# Fitting a minibinder to the loops of a DUF4431 protein

A phenylalanine stands out from a loop of the target, a DUF4431 domain-containing protein from the Telluria group, offering its ring to a 92-residue helical minibinder. All structures and binding outcomes here are computer predictions, with nothing measured at the bench.

Target sequence: MRKFMRVLIVGLFCLCTSAKSSELSDVSMVQLISNPQQYDGKPIRLIAFLNLEFEGNALYLHREDFDKSILSNAVWISLDDQQLRASRKLSKGYVLVEGIFNAKDRGHFGMFSGSIERVTRLQSWERKKK

Starting binder: NEKEKIIEEIIEFLREVKKKYKGKEPPEEVVEAARSLLKQMNAKSLKDYLEMLKEIYEEGGIEGLKELYEYYKEKAEKGWPKYAYAPLEILQ

This is the structural model for those sequences.
């Protein structure tokens, strides 16, 4: 993973971050929507299908959940204007996201099964075409 | 209670907009449908919805709200909840 190469270069940085990595939970969308209170307020990392649109910025369990508007299988993603501009091209694709899960904030209109806020990482997780 | 106050505030806001543009009073069945559907939202979502309506109206007037109505109506055909567009029926 390209981040492992940076982690090696950031070896000096490890002195500052040794405690931080142990707090981040690798989760699936299934875990979040099935047991949201377990992850409420916690830093999490997941892979999900991203869609960005007016009042519908969300991470879906699968592409088909987005295609069929199965909103209960999705969580809102809170992005500021700079993040939205930087991530627009990632819409309708799989992404790796890191942020804080909020089980109480169900997004606009309360349509989603929670939200991810204070996003610290959002990047493409699409495979290269063969 | 707080939720009911916000619901009535949303309805009153839309009635005042329609009145400002010389529209007829909305049928009570339209108002009651809006009230019933808005009850499905929690208080935070209702506050956010009211704030959004006011912001859109401030920038684009009744035409901005009509564009919002068409957007949510289209999304409802694809599975979004009716409470996003139903209150905007008051403006019809």

That ring is the target's Phe109, flanked by His108, Gly110 and Met111. A second target loop presents Phe54 between the acidic Glu53 and Glu55. Each round mutates the best design so far, called the parent, and is judged against it.

## Round 1: Pro81→Met

Pro81, in the binder loop before helix 5, rests against the target's Met111. Replacing it with methionine is computed to be strongly unfavorable, and no reliable bound arrangement emerges. Methionine is also nonpolar, so the likely loss is proline's compact shape or its restraint on the backbone.

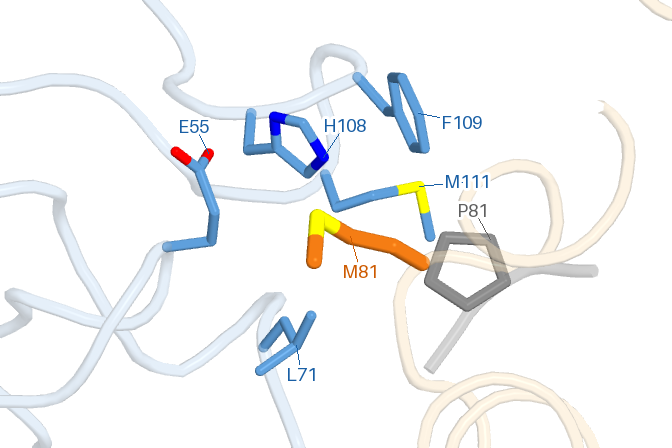
Pro81→Met near the target's Phe109 and Met111, with the old side chain gray, the new one orange and target residues blue. Dashes in these pictures mark polar contacts in a single prediction; a bond that most other predictions lack is treated as absent in the text.

## Round 2: Lys78→Glu, Tyr83→Glu, Ala84→Lys

Lys78, on helix 4, hydrogen-bonds through its backbone to the target's Ser69. On helix 5, Tyr83 and Ala84 lie against target Phe109, and Tyr83 also bonds to its backbone. The combination is computed to be highly unfavorable, leaving the binder's placement uncertain. Charges beside a nonpolar ring are a plausible cause, though the mutations cannot be separated here.

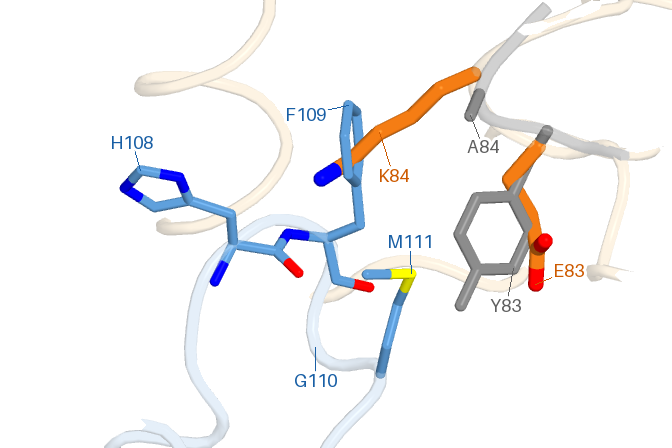
Tyr83→Glu and Ala84→Lys near target Phe109 and Gly110, with the variant laid onto the parent's pose.

## Round 3: Trp80→Asn

The binder's loop residue Trp80 spans the target's Gly56, Leu71 and Met111. Asparagine is computed to be very unfavorable in its place, and yields no dependable complex. A small polar amide probably cannot cover the surface that the broad indole does.

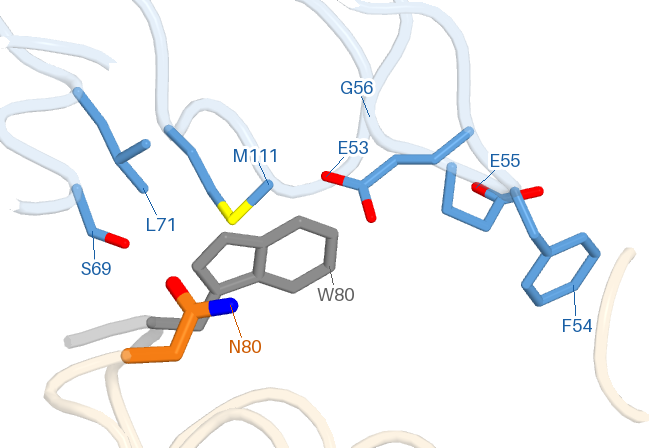
Trp80→Asn near target Gly56, Leu71 and Met111, with the variant laid onto the parent's pose.

## Round 4: Lys78→Gly

This mutation removes the side chain of Lys78, whose backbone bonds to target Ser69. The computed effect is neutral, so the parent stays. Gly78 has no lasting contact, and the binder shifts: its Met41 moves from target Phe109 to Phe54, its Tyr49 leaves Phe109, and its Ser45 bonds to target Glu55. The lysine appears dispensable.

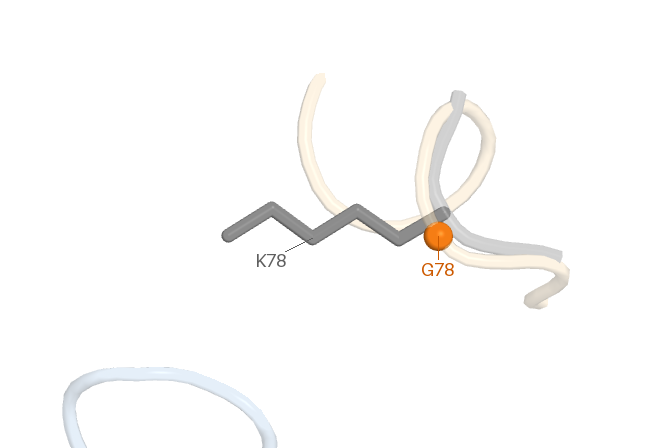
Lys78→Gly, with the parent laid onto the new pose and no target residue near enough to draw.

## Round 5: Tyr49→Ile, Tyr71→Met, Tyr83→Met

The binder's Tyr49, on helix 3, and Tyr83 both touch target Phe109. Its Tyr71, on helix 4, lies against target Phe54 and bonds to that residue's backbone. Together the substitutions are computed to be severely unfavorable, with no convincing docked structure. The replacements remain hydrophobic, which suggests that ring shape or hydroxyl groups matter at one or more of these positions.

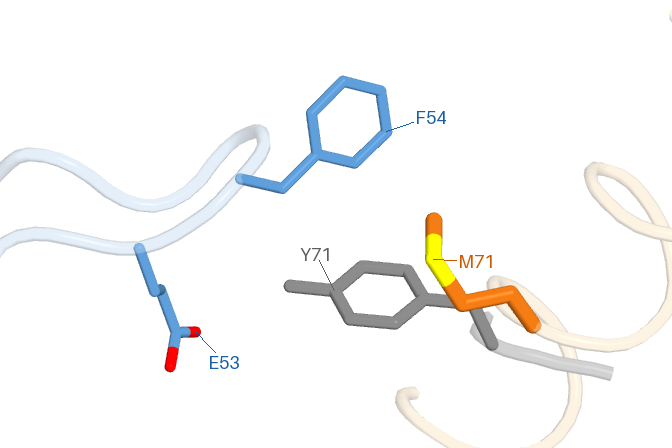
Tyr71→Met beside the target's Glu53 and Phe54.

## Round 6: Leu68→Ile

Leu68, on the binder's helix 4, touches target Phe54. Its isomer is computed to make essentially no difference and is not adopted. Ile68 loses steady contact, and the binder moves much as in round 4, bringing its Met41 onto Phe54 and pairing its Lys44 with target Asp81. The new contacts may offset those lost.

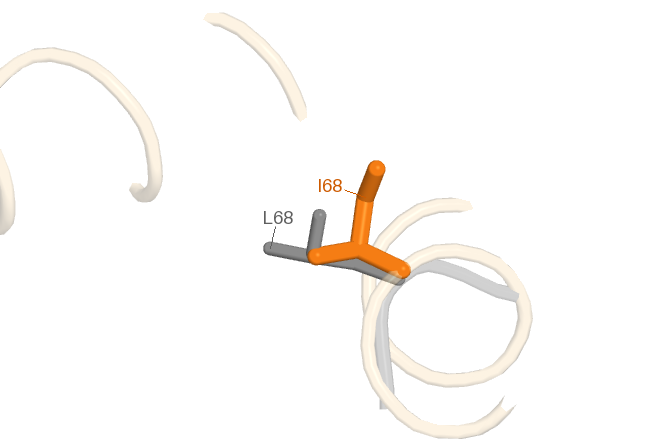
Leu68→Ile, with the parent laid onto the new pose and no target residue within drawing range.

## Round 7: Met41→Val, Pro81→Tyr, Tyr83→Ile

The binder's loop residue Met41 and its Tyr83 meet target Phe109, while Pro81 meets target Met111. This set is computed to be unfavorable, and its binding geometry is unresolved. Losing the proline may contribute, as in round 1, but the shorter side chains at 41 and 83 could also leave Phe109 less well covered.

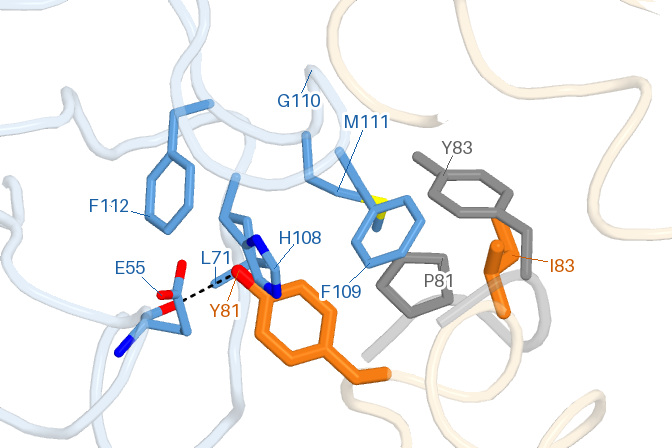
Pro81→Tyr and Tyr83→Ile near the target's Phe109, Gly110 and Met111.

## Round 8: Tyr83→Asp

Here Tyr83 changes alone, putting aspartate where a ring touches target Phe109 and a hydrogen bond reaches its backbone. The result is computed to be strongly unfavorable, without a trustworthy pose. Aspartate lacks the ring's surface and, when ionized, cannot donate a hydrogen bond. Loss of this tyrosine may also contribute in rounds 2, 5 and 7.

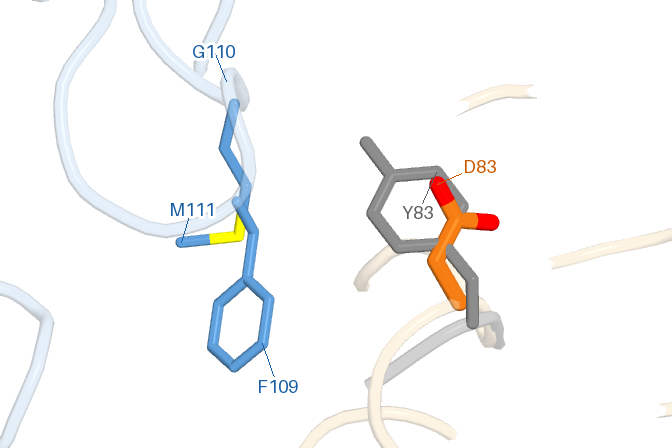
Tyr83→Asp near target Phe109, Gly110 and Met111, with the variant laid onto the parent's pose.

## Round 9: Lys18→Arg, Ser45→Asp, Asp48→His

Ser45, on helix 3, touches target Phe109 and bonds to the backbone of Gly110. Neither Asp48, a turn along, nor Lys18, on helix 1, has a steady target contact. The trio is computed to be favorable and becomes the parent.

His48 now lies against the target's Glu55 and His108, hydrogen-bonding to Glu55. Asp45 bonds to the Phe109 backbone, and Arg18 stays out of contact. The binder's Lys44 also gains a salt bridge to target Asp105, and its Trp80 reaches Glu55. Replacing an acid near Glu55 with a hydrogen-bond donor is an attractive explanation, but no mutation is tested alone.

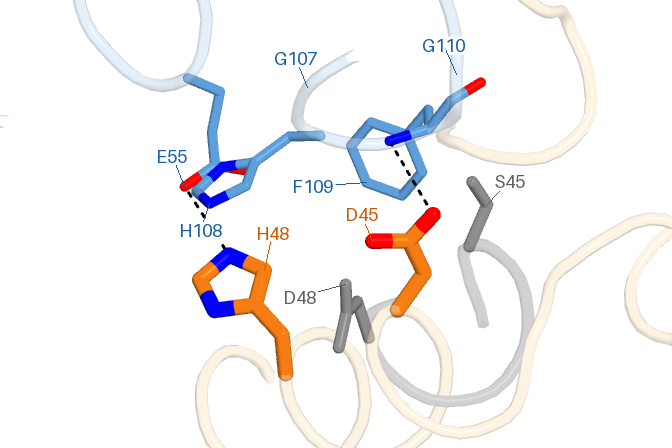
Ser45→Asp and Asp48→His with the target's Glu55, His108 and Phe109.

## Round 10: Tyr72→Phe

In the new parent, Tyr72 of helix 4 sits against target Glu55 and Phe109. Removing its hydroxyl is computed to be strongly favorable, and the mutation is kept. Phe72 has the same neighbors, while the binder's His48 gains a hydrogen bond to target His108 and its Asp45 loses the one to Phe109. The hydroxyl has no recognized bonding partner on the target, so the gain may come from no longer burying an unsatisfied polar group.

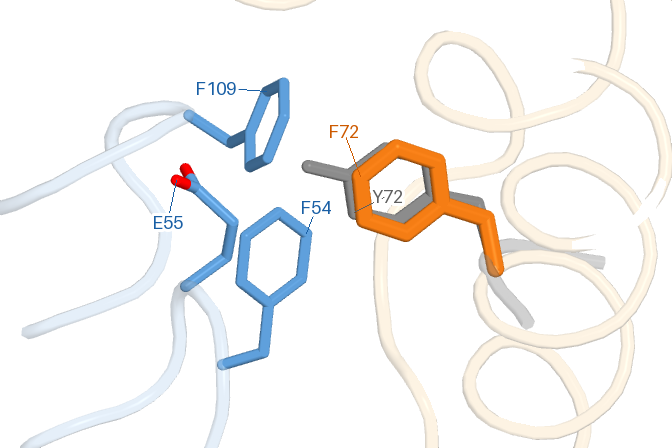
Tyr72→Phe among the target's Phe54, Glu55 and Phe109.

## Round 11: Lys78→Arg

Lys78 still meets target Ser69 through its backbone. With arginine there, predicted binding is about unchanged, and the parent stands. Arg78 keeps that bond and adds others to Ser69 and to the backbone of target Phe66 and Asp67. Such bonds at the edge of the site may only replace bonds to water.

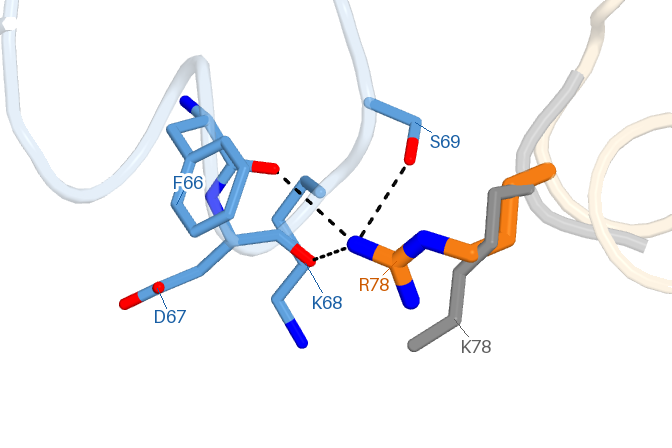
Lys78→Arg beside the target's Phe66, Asp67 and Ser69.

## Round 12: Trp80→Asn

The mutation of round 3 returns in a parent whose Trp80 touches target Glu53, Glu55, Gly56 and Met111. Once more it is computed to be highly unfavorable, and the binder finds no well-defined position. The gains elsewhere apparently cannot make up for the indole.

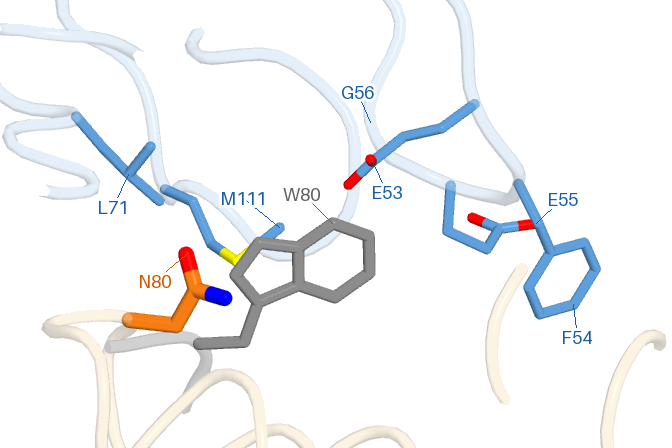
Trp80→Asn near the target's Glu53, Glu55, Gly56 and Met111.

## Round 13: Lys78→Glu

This round reverses the charge of Lys78, the binder's link to target Ser69. The reversal is computed to be favorable and is carried forward. Glu78 only grazes target Ser69 and Leu71, but the binder's Asp45 now touches target His108 and its Pro81 reaches Phe109. A small reseating may be responsible, since Glu78's own contacts do not explain the gain. Although the parent differs, this points to the helix 5 mutations as the trouble in round 2.

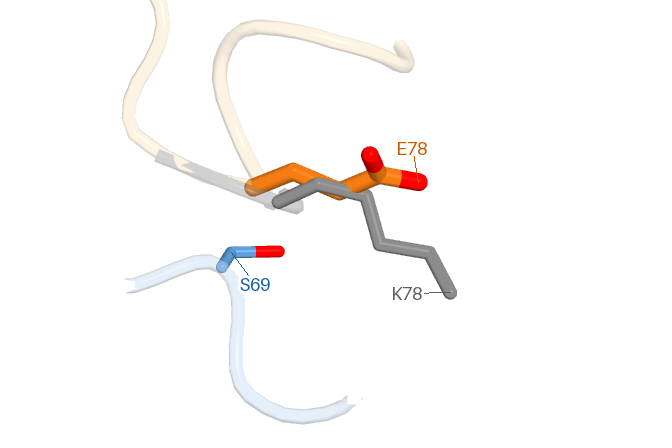
Lys78→Glu beside the target's Ser69.

## Round 14: Asp45→Tyr

Asp45 rests on target His108. Tyrosine at this position is computed to be very unfavorable. Its ring touches the target's Trp76, Gly107 and His108, but the binder shifts and its Pro81 comes away from Phe109. The bulk seems to buy peripheral contacts at the expense of the central fit.

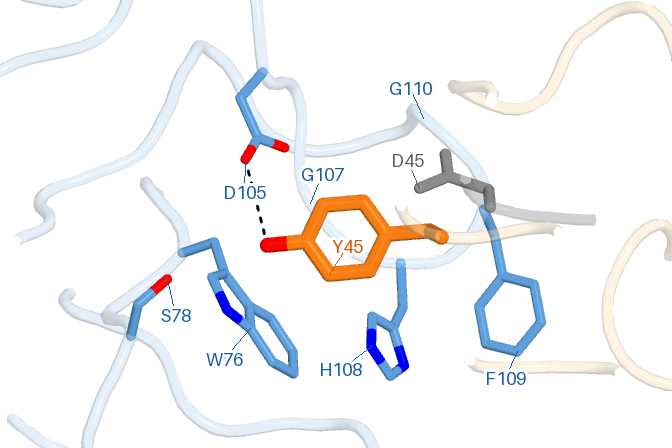
Asp45→Tyr near the target's Trp76, Gly107 and His108.

## Round 15: Pro81→Gln

Pro81 now touches both Phe109 and Met111 of the target. The exchange for glutamine is computed to be sharply unfavorable. Gln81 retains only Met111, the binder's Tyr83 loses its bond to the Phe109 backbone, and its Asp45 leaves target His108. Since nonpolar methionine also fares badly, proline probably serves to shape the loop and position helix 5.

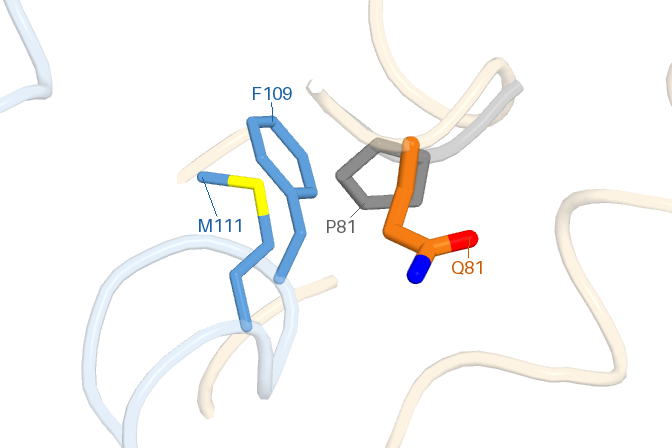
Pro81→Gln with the target's Phe109 and Met111.

## Round 16: Asp45→Asn, His48→Leu, Tyr49→Arg

Along helix 3, Asp45 touches target His108, His48 bonds to target Glu55 and His108, and Tyr49 lies on Phe109. Changing them together is computed to be unfavorable. Asn45 adds bonds to the backbone of target Gly107 and His108, and Arg49 still touches Phe109, but Leu48 keeps only a nonpolar contact with His108. Losing the histidine's hydrogen bonds is a plausible cost, as is losing the tyrosine ring.

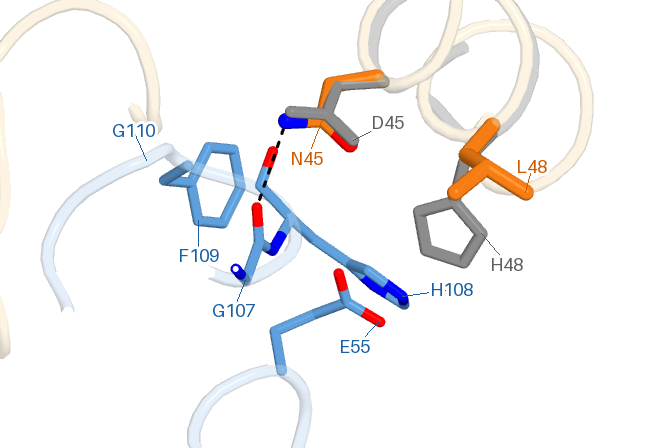
Asp45→Asn and His48→Leu near the target's Glu55, Gly107 and His108.

## Round 17: Trp80→His

Trp80 now extends across target Glu53, Glu55, Gly56, Phe109 and Met111. Histidine, a smaller aromatic, is computed to be strongly unfavorable. His80 touches only Met111, and the binder's Pro81 loses Phe109, although its Asp45 regains a bond to that residue's backbone. As with asparagine, the side chain seems too small and polar to bridge the target's loops.

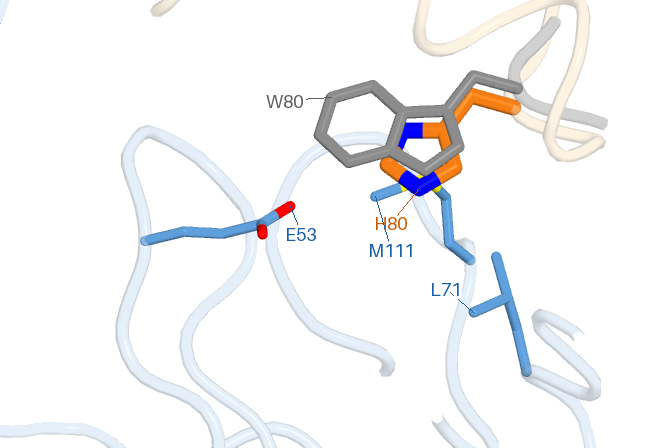
Trp80→His near target Glu53, Leu71 and Met111, with the parent laid onto the new pose.

## What the target wants

The best design comes from round 13 and carries Lys18→Arg, Ser45→Asp, Asp48→His, Tyr72→Phe and Lys78→Glu. Its interface is modelled with confidence, and its predicted binding is far better than that of the starting binder.

Final binder: NEKEKIIEEIIEFLREVRKKYKGKEPPEEVVEAARSLLKQMNAKDLKHYLEMLKEIYEEGGIEGLKELYEYFKEKAEEGWPKYAYAPLEILQ

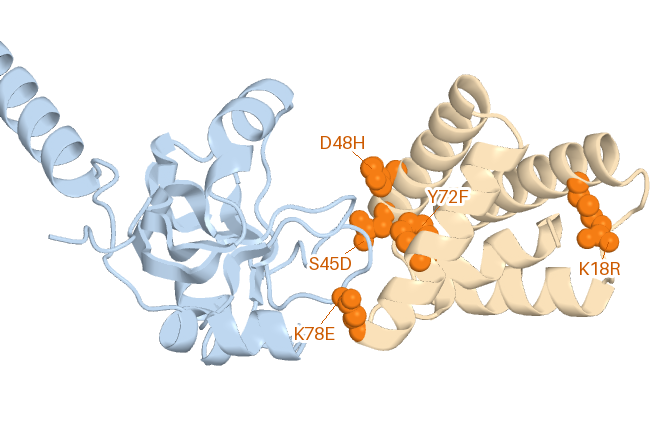
The final complex, with the target pale blue, the binder pale orange and the side chains that differ from the start as orange spheres.

The predictions favor a largely nonpolar enclosure for target Phe109, built from the binder's Met41, Tyr49, Phe72, Trp80, Pro81, Tyr83 and Ala84. Single mutations support a broad indole at 80, proline at 81, tyrosine at 83 and a ring without a hydroxyl at 72. Target Phe54 is covered by the binder's Met52, Leu68 and Tyr71, with isoleucine tolerated at 68.

Around this core, the modelled interface uses matched polar partners: the binder's His48 bonds to target Glu55 and His108, its Tyr71 and Lys75 engage Glu53, and its Lys44 pairs with Asp105. None of these is tested alone. Position 45 prefers aspartate to bulky tyrosine, and position 78 does best with glutamate, for reasons that remain unclear.

The predictions argue against shrinking Trp80, replacing Pro81, putting an acid at 83 or crowding position 45. Added contacts at the rim bring no computed benefit in themselves, and changes there are best judged by whether the enclosure of Phe109 survives.